# Shaping a minibinder against a molybdopterin synthase sulfur carrier subunit

An isoleucine sits in the loop leading to this target's C-terminus, just beyond a phenylalanine and a lysine. That loop, with neighboring strands and a short helix, forms the site examined here. The target is the molybdopterin synthase sulfur carrier subunit of a Gammaproteobacteria bacterium, and the binder is a helical protein of 85 residues.

Target sequence: MATLFFNSELEKITERRKIYIKSKTYKDFIEEVLSIFPDLQGSGLMEMALAIDGEIIHEPFLVAIPDNSELHFVFKISGG

Starting binder: SREEIRRELREKFLKAERGKGGRLSREVTRELLEIFEEASEDEVLSILRELLENDPEIRAHPSLAQKIFNAAQIFYARREAEEEQ

Co-folded model of the target and the binder:
Amino acid sequence: MATLFFNSELEKITERRKIYIKSKTYKDFIEEVLSIFPDLQGSGLMEMALAIDGEIIHEPFLVAIPDNSELHFVFKISGG
Amino acid sequence: SREEIRRELREKFLKAERGKGGRLSREVTRELLEIFEEASEDEVLSILRELLENDPEIRAHPSLAQKIFNAAQIFYARREAEEEQ
Repeated sequence: MATLFFNSELEKITERRKIYIKSKTYKDFIEEVLSIFPDLQGSGLMEMALAIDGEIIHEPFLVAIPDNSELHFVFKISGG
Repeated sequence: SREEIRRELREKFLKAERGKGGRLSREVTRELLEIFEEASEDEVLSILRELLENDPEIRAHPSLAQKIFNAAQIFYARREAEEEQ
């Protein structure tokens, strides 16, 4: 299983700092998170980038989630 | 202080920029983590956004700015989870 850490904005909704993820692909992972925390649908979660073990995933649709990996949602710095 | 944090973040940014390919070396990453440890998430993220908006040398390298911004978010999320214990 992988570990998903919540940033401070997401933690306000989930009231959890981390959860364990069973899903093996990005698509299933997003569905798993939203099934546990339905209130995240309005949070901008889908606009955040996903980091796996600190590496930003540019094409997440094709990506498998490794066992024992650490997952983070990160905001864009913004700008332009 | 905020101004000291800003200066340190800018200094580490410029050091990373002068490295090969503009990547975050292990050395610069370690130095950034020391800054993150002493600052708060809100301070670091707001300072990085302000630097990207207002500093010409940082505006020239937005993907490096994004990399440092990502590193800060990962550091604070991990630390918050560890403090739960």

All structures here are computed models, and all outcomes are predictions rather than measurements. Each trial applies one or more substitutions to the running best. The binder faces the target mainly with helix 5, supported by helix 3.

## Trial 1: p.Asn70Ala

Binder Asn70, in helix 5, rests against target Ile56 and Val74. Would alanine give a firmer hold?

Result: No, the predicted hold is about as firm as before, and the starting design stays.

Alanine reaches the same hydrophobic residues, so the amide seems dispensable. Elsewhere, small gains in contact accompany the loss of binder Arg49's contacts with target Ile77.

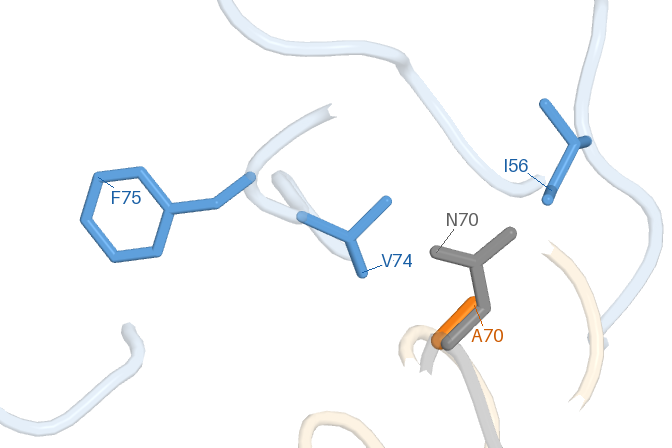
The site of p.Asn70Ala with target Ile56, Val74 and Phe75, showing the old side chain in gray, the new in orange and target residues in blue. These views use one predicted model apiece and draw its polar contacts as dashes; some don't hold up in repeat predictions, and the text doesn't count them.

## Trial 2: p.Leu52Tyr

Binder Leu52, in helix 3, lies against target Ile77. How does tyrosine change binding?

Result: It boosts predicted binding, and Tyr52 is carried forward.

The partner is still Ile77. The broader ring may cover its branched side chain better, though the contacts alone do not explain the gain.

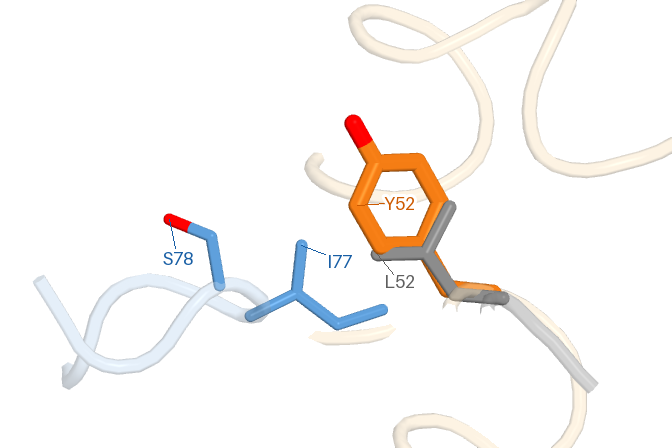
The site of p.Leu52Tyr beside target Ile77 and Ser78.

## Trial 3: p.Glu80Asp

Binder Glu80, late in helix 5, forms a salt bridge with target Arg17. Is the aspartate variant a downgrade from the running best?

Result: No, it is predicted to be a lateral move, and Glu80 stays.

The shorter acid keeps the salt bridge, which probably explains the tie.

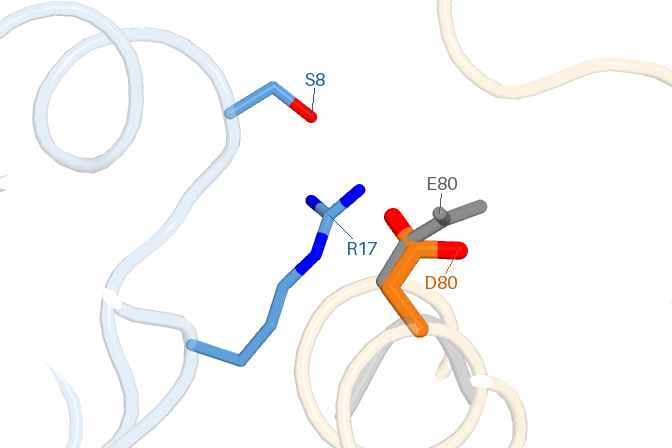
The site of p.Glu80Asp with target Ser8 and Arg17.

## Trial 4: p.Phe69Val

Binder Phe69, in helix 5, spans target Phe75, Lys76 and Ile77. Would valine grip more firmly?

Result: No, the predicted grip is far weaker, and Phe69 stays.

The variant finds no reliable placement on the target. Valine is hydrophobic too, but is probably too small to cover this stretch of loop.

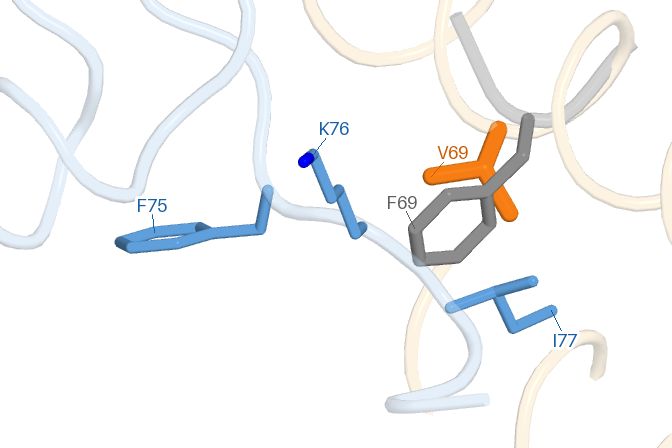
The site of p.Phe69Val with target Phe75, Lys76 and Ile77.

## Trial 5: p.Gln73Trp

Binder Gln73, in helix 5, contacts target Val74 and Phe75 and hydrogen-bonds to the Phe75 backbone. What does tryptophan do to binding?

Result: It sharply erodes predicted binding and is not kept.

No convincing complex emerges. A bulky, rigid indole is unlikely to reproduce the hydrogen bond of glutamine's slender amide.

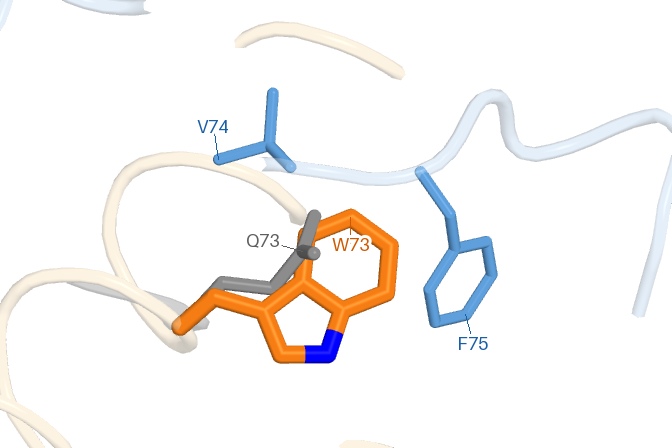
The site of p.Gln73Trp next to target Val74 and Phe75.

## Trial 6: p.Ile74Asn

Binder Ile74, in helix 5, leans on His72 in a target strand. Should asparagine count as a downgrade?

Result: Yes, a large predicted downgrade, so Ile74 stays.

The binder's position becomes uncertain. A small polar amide presumably cannot replace the nonpolar surface that meets the histidine ring.

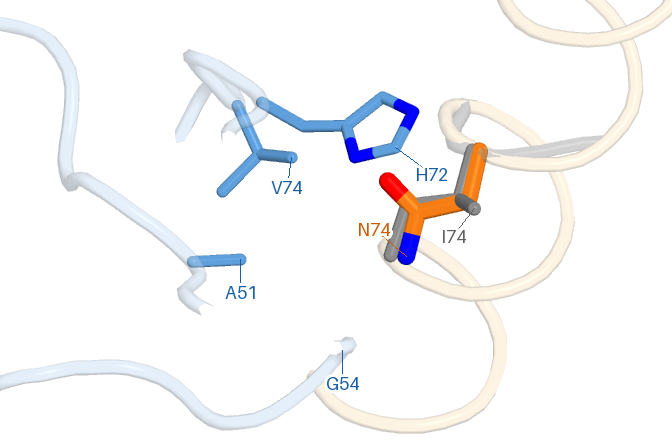
The p.Ile74Asn variant laid onto the earlier design's pose, with target Ala51, Gly54, His72 and Val74.

## Trial 7: p.Leu48Tyr, p.Tyr52Glu, p.Ala65Pro and p.Arg78Trp

Binder Tyr52 contacts target Ile77, which binder Leu48 and Ala65 only graze. Binder Arg78 forms a salt bridge with target Glu70. Would these substitutions tighten the hold?

Result: No, the predicted hold is far looser, and none is kept.

The model settles on no dependable arrangement. A charge beside Ile77, a proline in helix 5 and a forfeited salt bridge are all plausible causes, which this trial cannot separate.

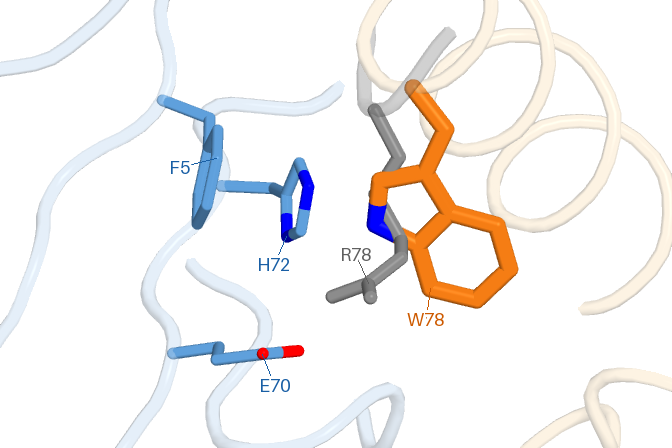
The site of p.Arg78Trp with target Phe5, Glu70 and His72.

## Trial 8: p.Phe69Ala, p.Gln73Glu, p.Ala77Val and p.Glu80Arg

Binder Phe69 and Gln73 meet the target's C-terminal loop, and binder Glu80 pairs with target Arg17. Binder Ala77 brushes target Phe5, Phe6 and His72. How does this combination affect binding?

Result: Predicted binding drops steeply, and the running best stands.

No trustworthy complex forms. Losing the Phe69 ring is a suspect, given trial 4, as is losing the Gln73 hydrogen-bond donor, but neither is isolated.

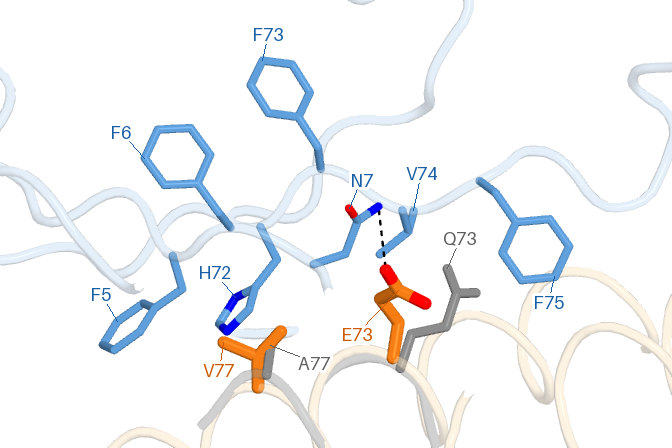
The sites of p.Gln73Glu and p.Ala77Val among target Phe5, Phe6, His72, Val74 and Phe75.

## Trial 9: p.Gln73Phe

Binder Gln73 offers its amide to the backbone of target Phe75. Is phenylalanine a step down?

Result: Yes, a large predicted step down, and Gln73 stays.

Again the placement is unresolved. Phenylalanine's side chain cannot hydrogen-bond, suggesting that this spot needs a polar partner despite its hydrophobic neighbors.

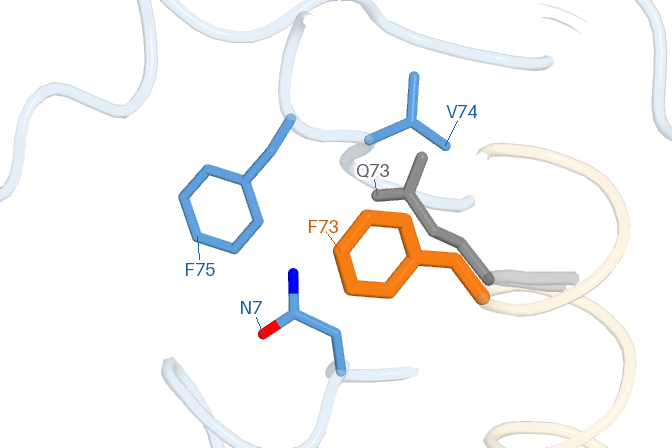
The site of p.Gln73Phe with target Asn7, Val74 and Phe75.

## Trial 10: p.Ile74Arg

Binder Ile74 sits against target His72. Would arginine hold more firmly?

Result: No, less firmly by prediction, so Ile74 stays.

Arginine contacts target Asp53, Gly54 and His72 and forms a salt bridge with target Glu70. These additions apparently fail to make up for isoleucine's compact hydrophobic fit, although the loss is milder than with asparagine.

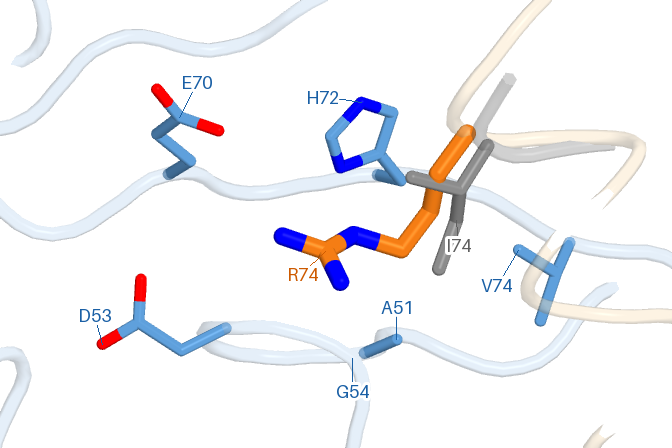
The site of p.Ile74Arg with target Asp53, Gly54, Glu70 and His72.

## Trial 11: p.Asn70Ala and p.Glu80Arg

In the running best, binder Asn70 touches target Ile56, and binder Glu80 pairs with target Arg17. What do these substitutions together do to binding?

Result: They strengthen predicted binding, and both are carried forward.

Binder Ala70 meets target Ile56 and Val74. Binder Arg80 forms a salt bridge with target Glu11, hydrogen-bonds to the target Phe6 backbone and lies along target Ser8 and Arg17, bonding to the latter through its own backbone. Binder Glu41 loses its hydrogen bond to Ser8.

Alanine alone made little difference in trial 1, so arginine's reach is the likelier source of the gain, though it is never tested alone. Its presence in trial 8 suggests it cannot offset damage elsewhere.

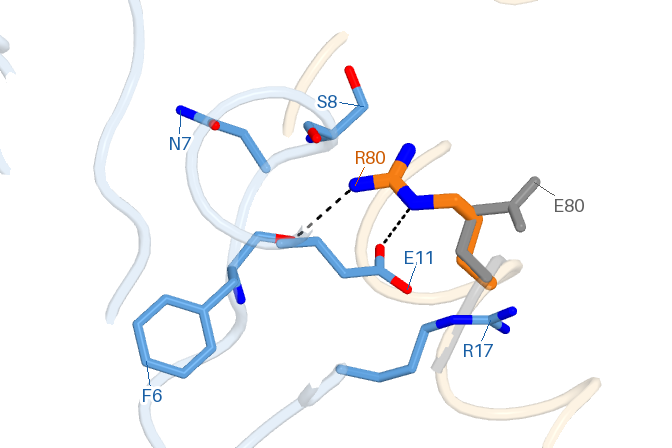
The site of p.Glu80Arg with target Phe6, Ser8, Glu11 and Arg17.

## Trial 12: p.Arg49Val

Binder Arg49, in helix 3, hydrogen-bonds to the backbone of target Ile77. Is valine a downgrade?

Result: No, the prediction is essentially level, and Arg49 stays.

Valine only skims Ile77, so the lost hydrogen bond seems to contribute little.

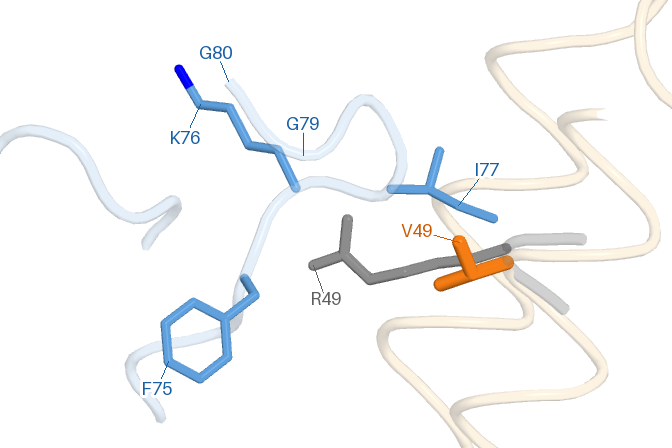
The site of p.Arg49Val near target Phe75, Lys76, Ile77 and Gly79.

## Trial 13: p.Glu41Asp, p.Arg49Trp, p.Gln73Leu and p.Glu83Arg

Binder Glu41 and Glu83 lightly touch target Ser8 and Arg17, respectively. Binder Arg49 and Gln73 hydrogen-bond to the target's C-terminal loop. Would this set give a firmer grip?

Result: No, a far weaker one is predicted, and the set is dropped.

The binder has no well-defined position. Leucine cannot make Gln73's hydrogen bond, which fits the earlier losses there, but the other substitutions may contribute.

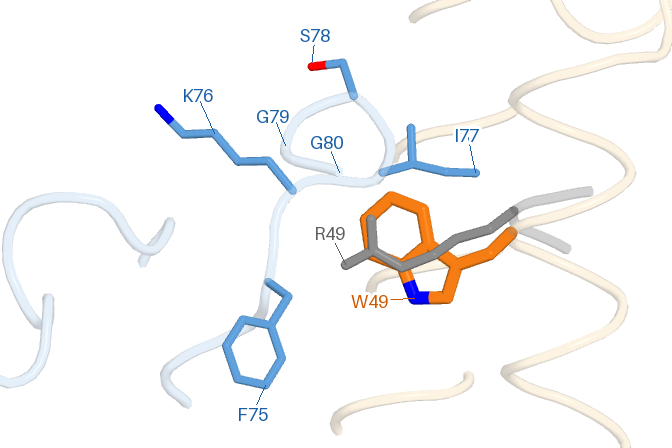
The variant containing p.Arg49Trp laid onto the earlier design's pose, with target Phe75, Lys76, Ile77 and Ser78.

## Trial 14: p.Glu37Ser, p.Glu53Arg, p.Lys67Arg and p.Glu84Ser

Binder Glu37 (helix 2) and Glu53 (helix 3) make no lasting target contact. In helix 5, Lys67 grazes target Ile56 and Glu84 rests against target Arg17. How does binding respond?

Result: Predicted binding improves, and all four are carried forward.

The new residues keep the same contacts, and binder Arg49 loses its hydrogen bond, so contacts do not explain the gain. A less negative binder might better suit the target's acidic residues, but that is conjecture.

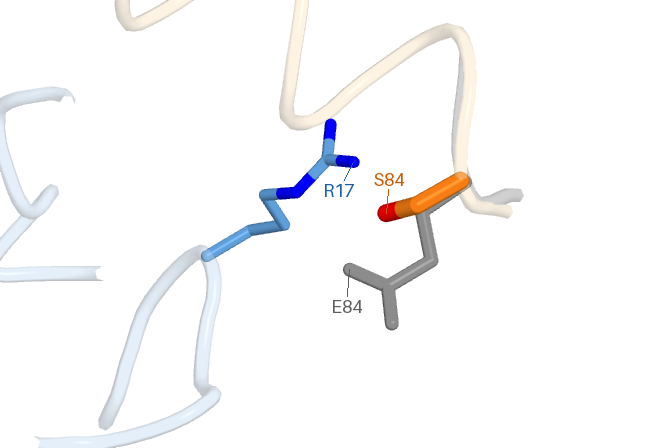
The site of p.Glu84Ser beside target Arg17.

## Trial 15: p.Phe69Glu and p.Arg78Asn

Binder Phe69 covers target Phe75 through Ile77, while binder Arg78 pairs with target Glu70. Does this variant fall below the running best?

Result: Yes, far below in predicted binding, and neither substitution is kept.

Binder Glu69 reaches only Ile77, and binder Asn78 trades the salt bridge for a hydrogen bond to target His72. Both reduced hydrophobic cover and the lost charge pair could matter.

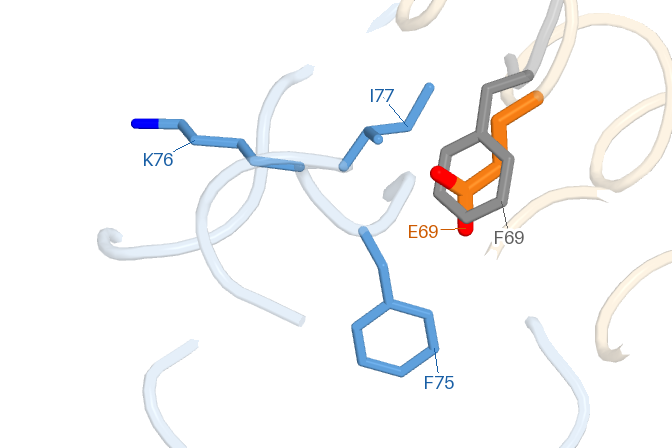
The site of p.Phe69Glu with target Phe75, Lys76 and Ile77.

## Trial 16: p.Tyr52Leu and p.Ile74Gln

Binder Tyr52 now contacts target Ile77 and Ser78, and binder Ile74 contacts target Gly54 and His72. Would this pair of substitutions hold more firmly?

Result: No, the predicted hold is much weaker, and the running best stands.

Binder Leu52 keeps only Ile77, and binder Gln74 only His72, while binder Arg23 gains a salt bridge with target Glu55. Earlier trials favor both tyrosine and isoleucine, so each substitution probably costs something.

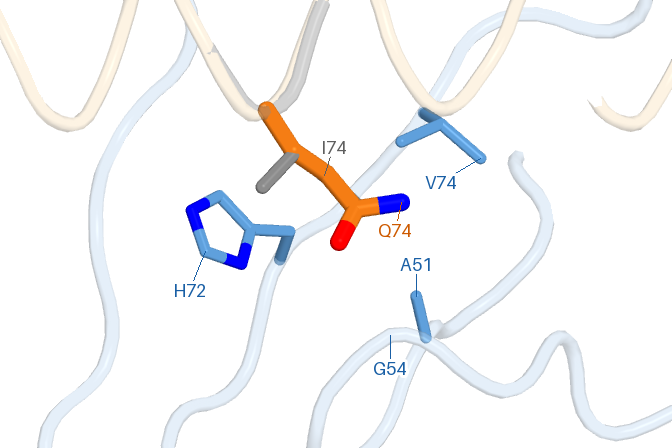
The site of p.Ile74Gln with target Ala51, Gly54, His72 and Val74.

## Trial 17: p.Phe69Asn and p.Ser84Glu

Binder Phe69 lies across target Phe75, Lys76 and Ile77, and binder Ser84 touches target Arg17. What do these substitutions do to binding?

Result: They erode predicted binding and are not kept.

Binder Asn69 touches Ile77 and hydrogen-bonds to the Phe75 backbone, while binder Gln66 loses its own bond there. Binder Glu84 hardly reaches Arg17. The new bond may soften the loss of the ring, though the two substitutions cannot be separated.

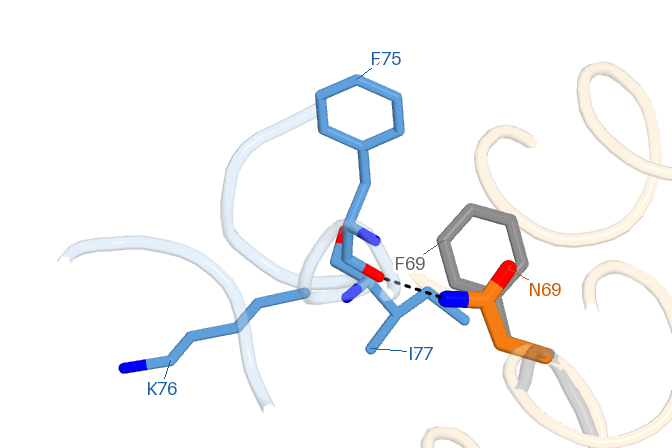
The site of p.Phe69Asn with target Phe75, Lys76 and Ile77.

## What this target wants from a binder

The overall best is the design from trial 14, carrying p.Glu37Ser, p.Leu52Tyr, p.Glu53Arg, p.Lys67Arg, p.Asn70Ala, p.Glu80Arg and p.Glu84Ser. It is predicted to bind far better than the start, with a confidently modeled interface.

Final binder: SREEIRRELREKFLKAERGKGGRLSREVTRELLEIFSEASEDEVLSILRELYRNDPEIRAHPSLAQRIFAAAQIFYARRRAEESQ

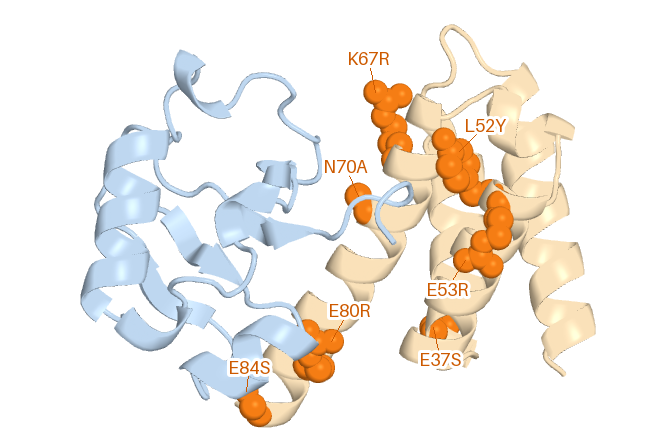
The final complex, with the target in pale blue, the binder in pale orange and side chains that differ from the start as orange spheres.

The predictions favor aromatic cover for the target's C-terminal loop, with binder Phe69 across Phe75 to Ile77 and binder Tyr52 against Ile77 and Ser78. That loop's backbone takes hydrogen bonds from binder Gln73 and Gln66, although the latter is never varied.

Nearby, the models favor hydrophobic binder Ile74 against target Gly54 and His72, while alanine suffices at binder position 70. Long, positive side chains appear to suit the flanks, where binder Arg78 reaches target Glu70 and binder Arg80 reaches target Glu11, though neither is tested alone. Binder position 49 tolerates valine.

The predictions argue against small or polar replacements for binder Phe69, aromatic or nonpolar replacements for binder Gln73, and polar or charged replacements for binder Ile74, even when these add a hydrogen bond or salt bridge.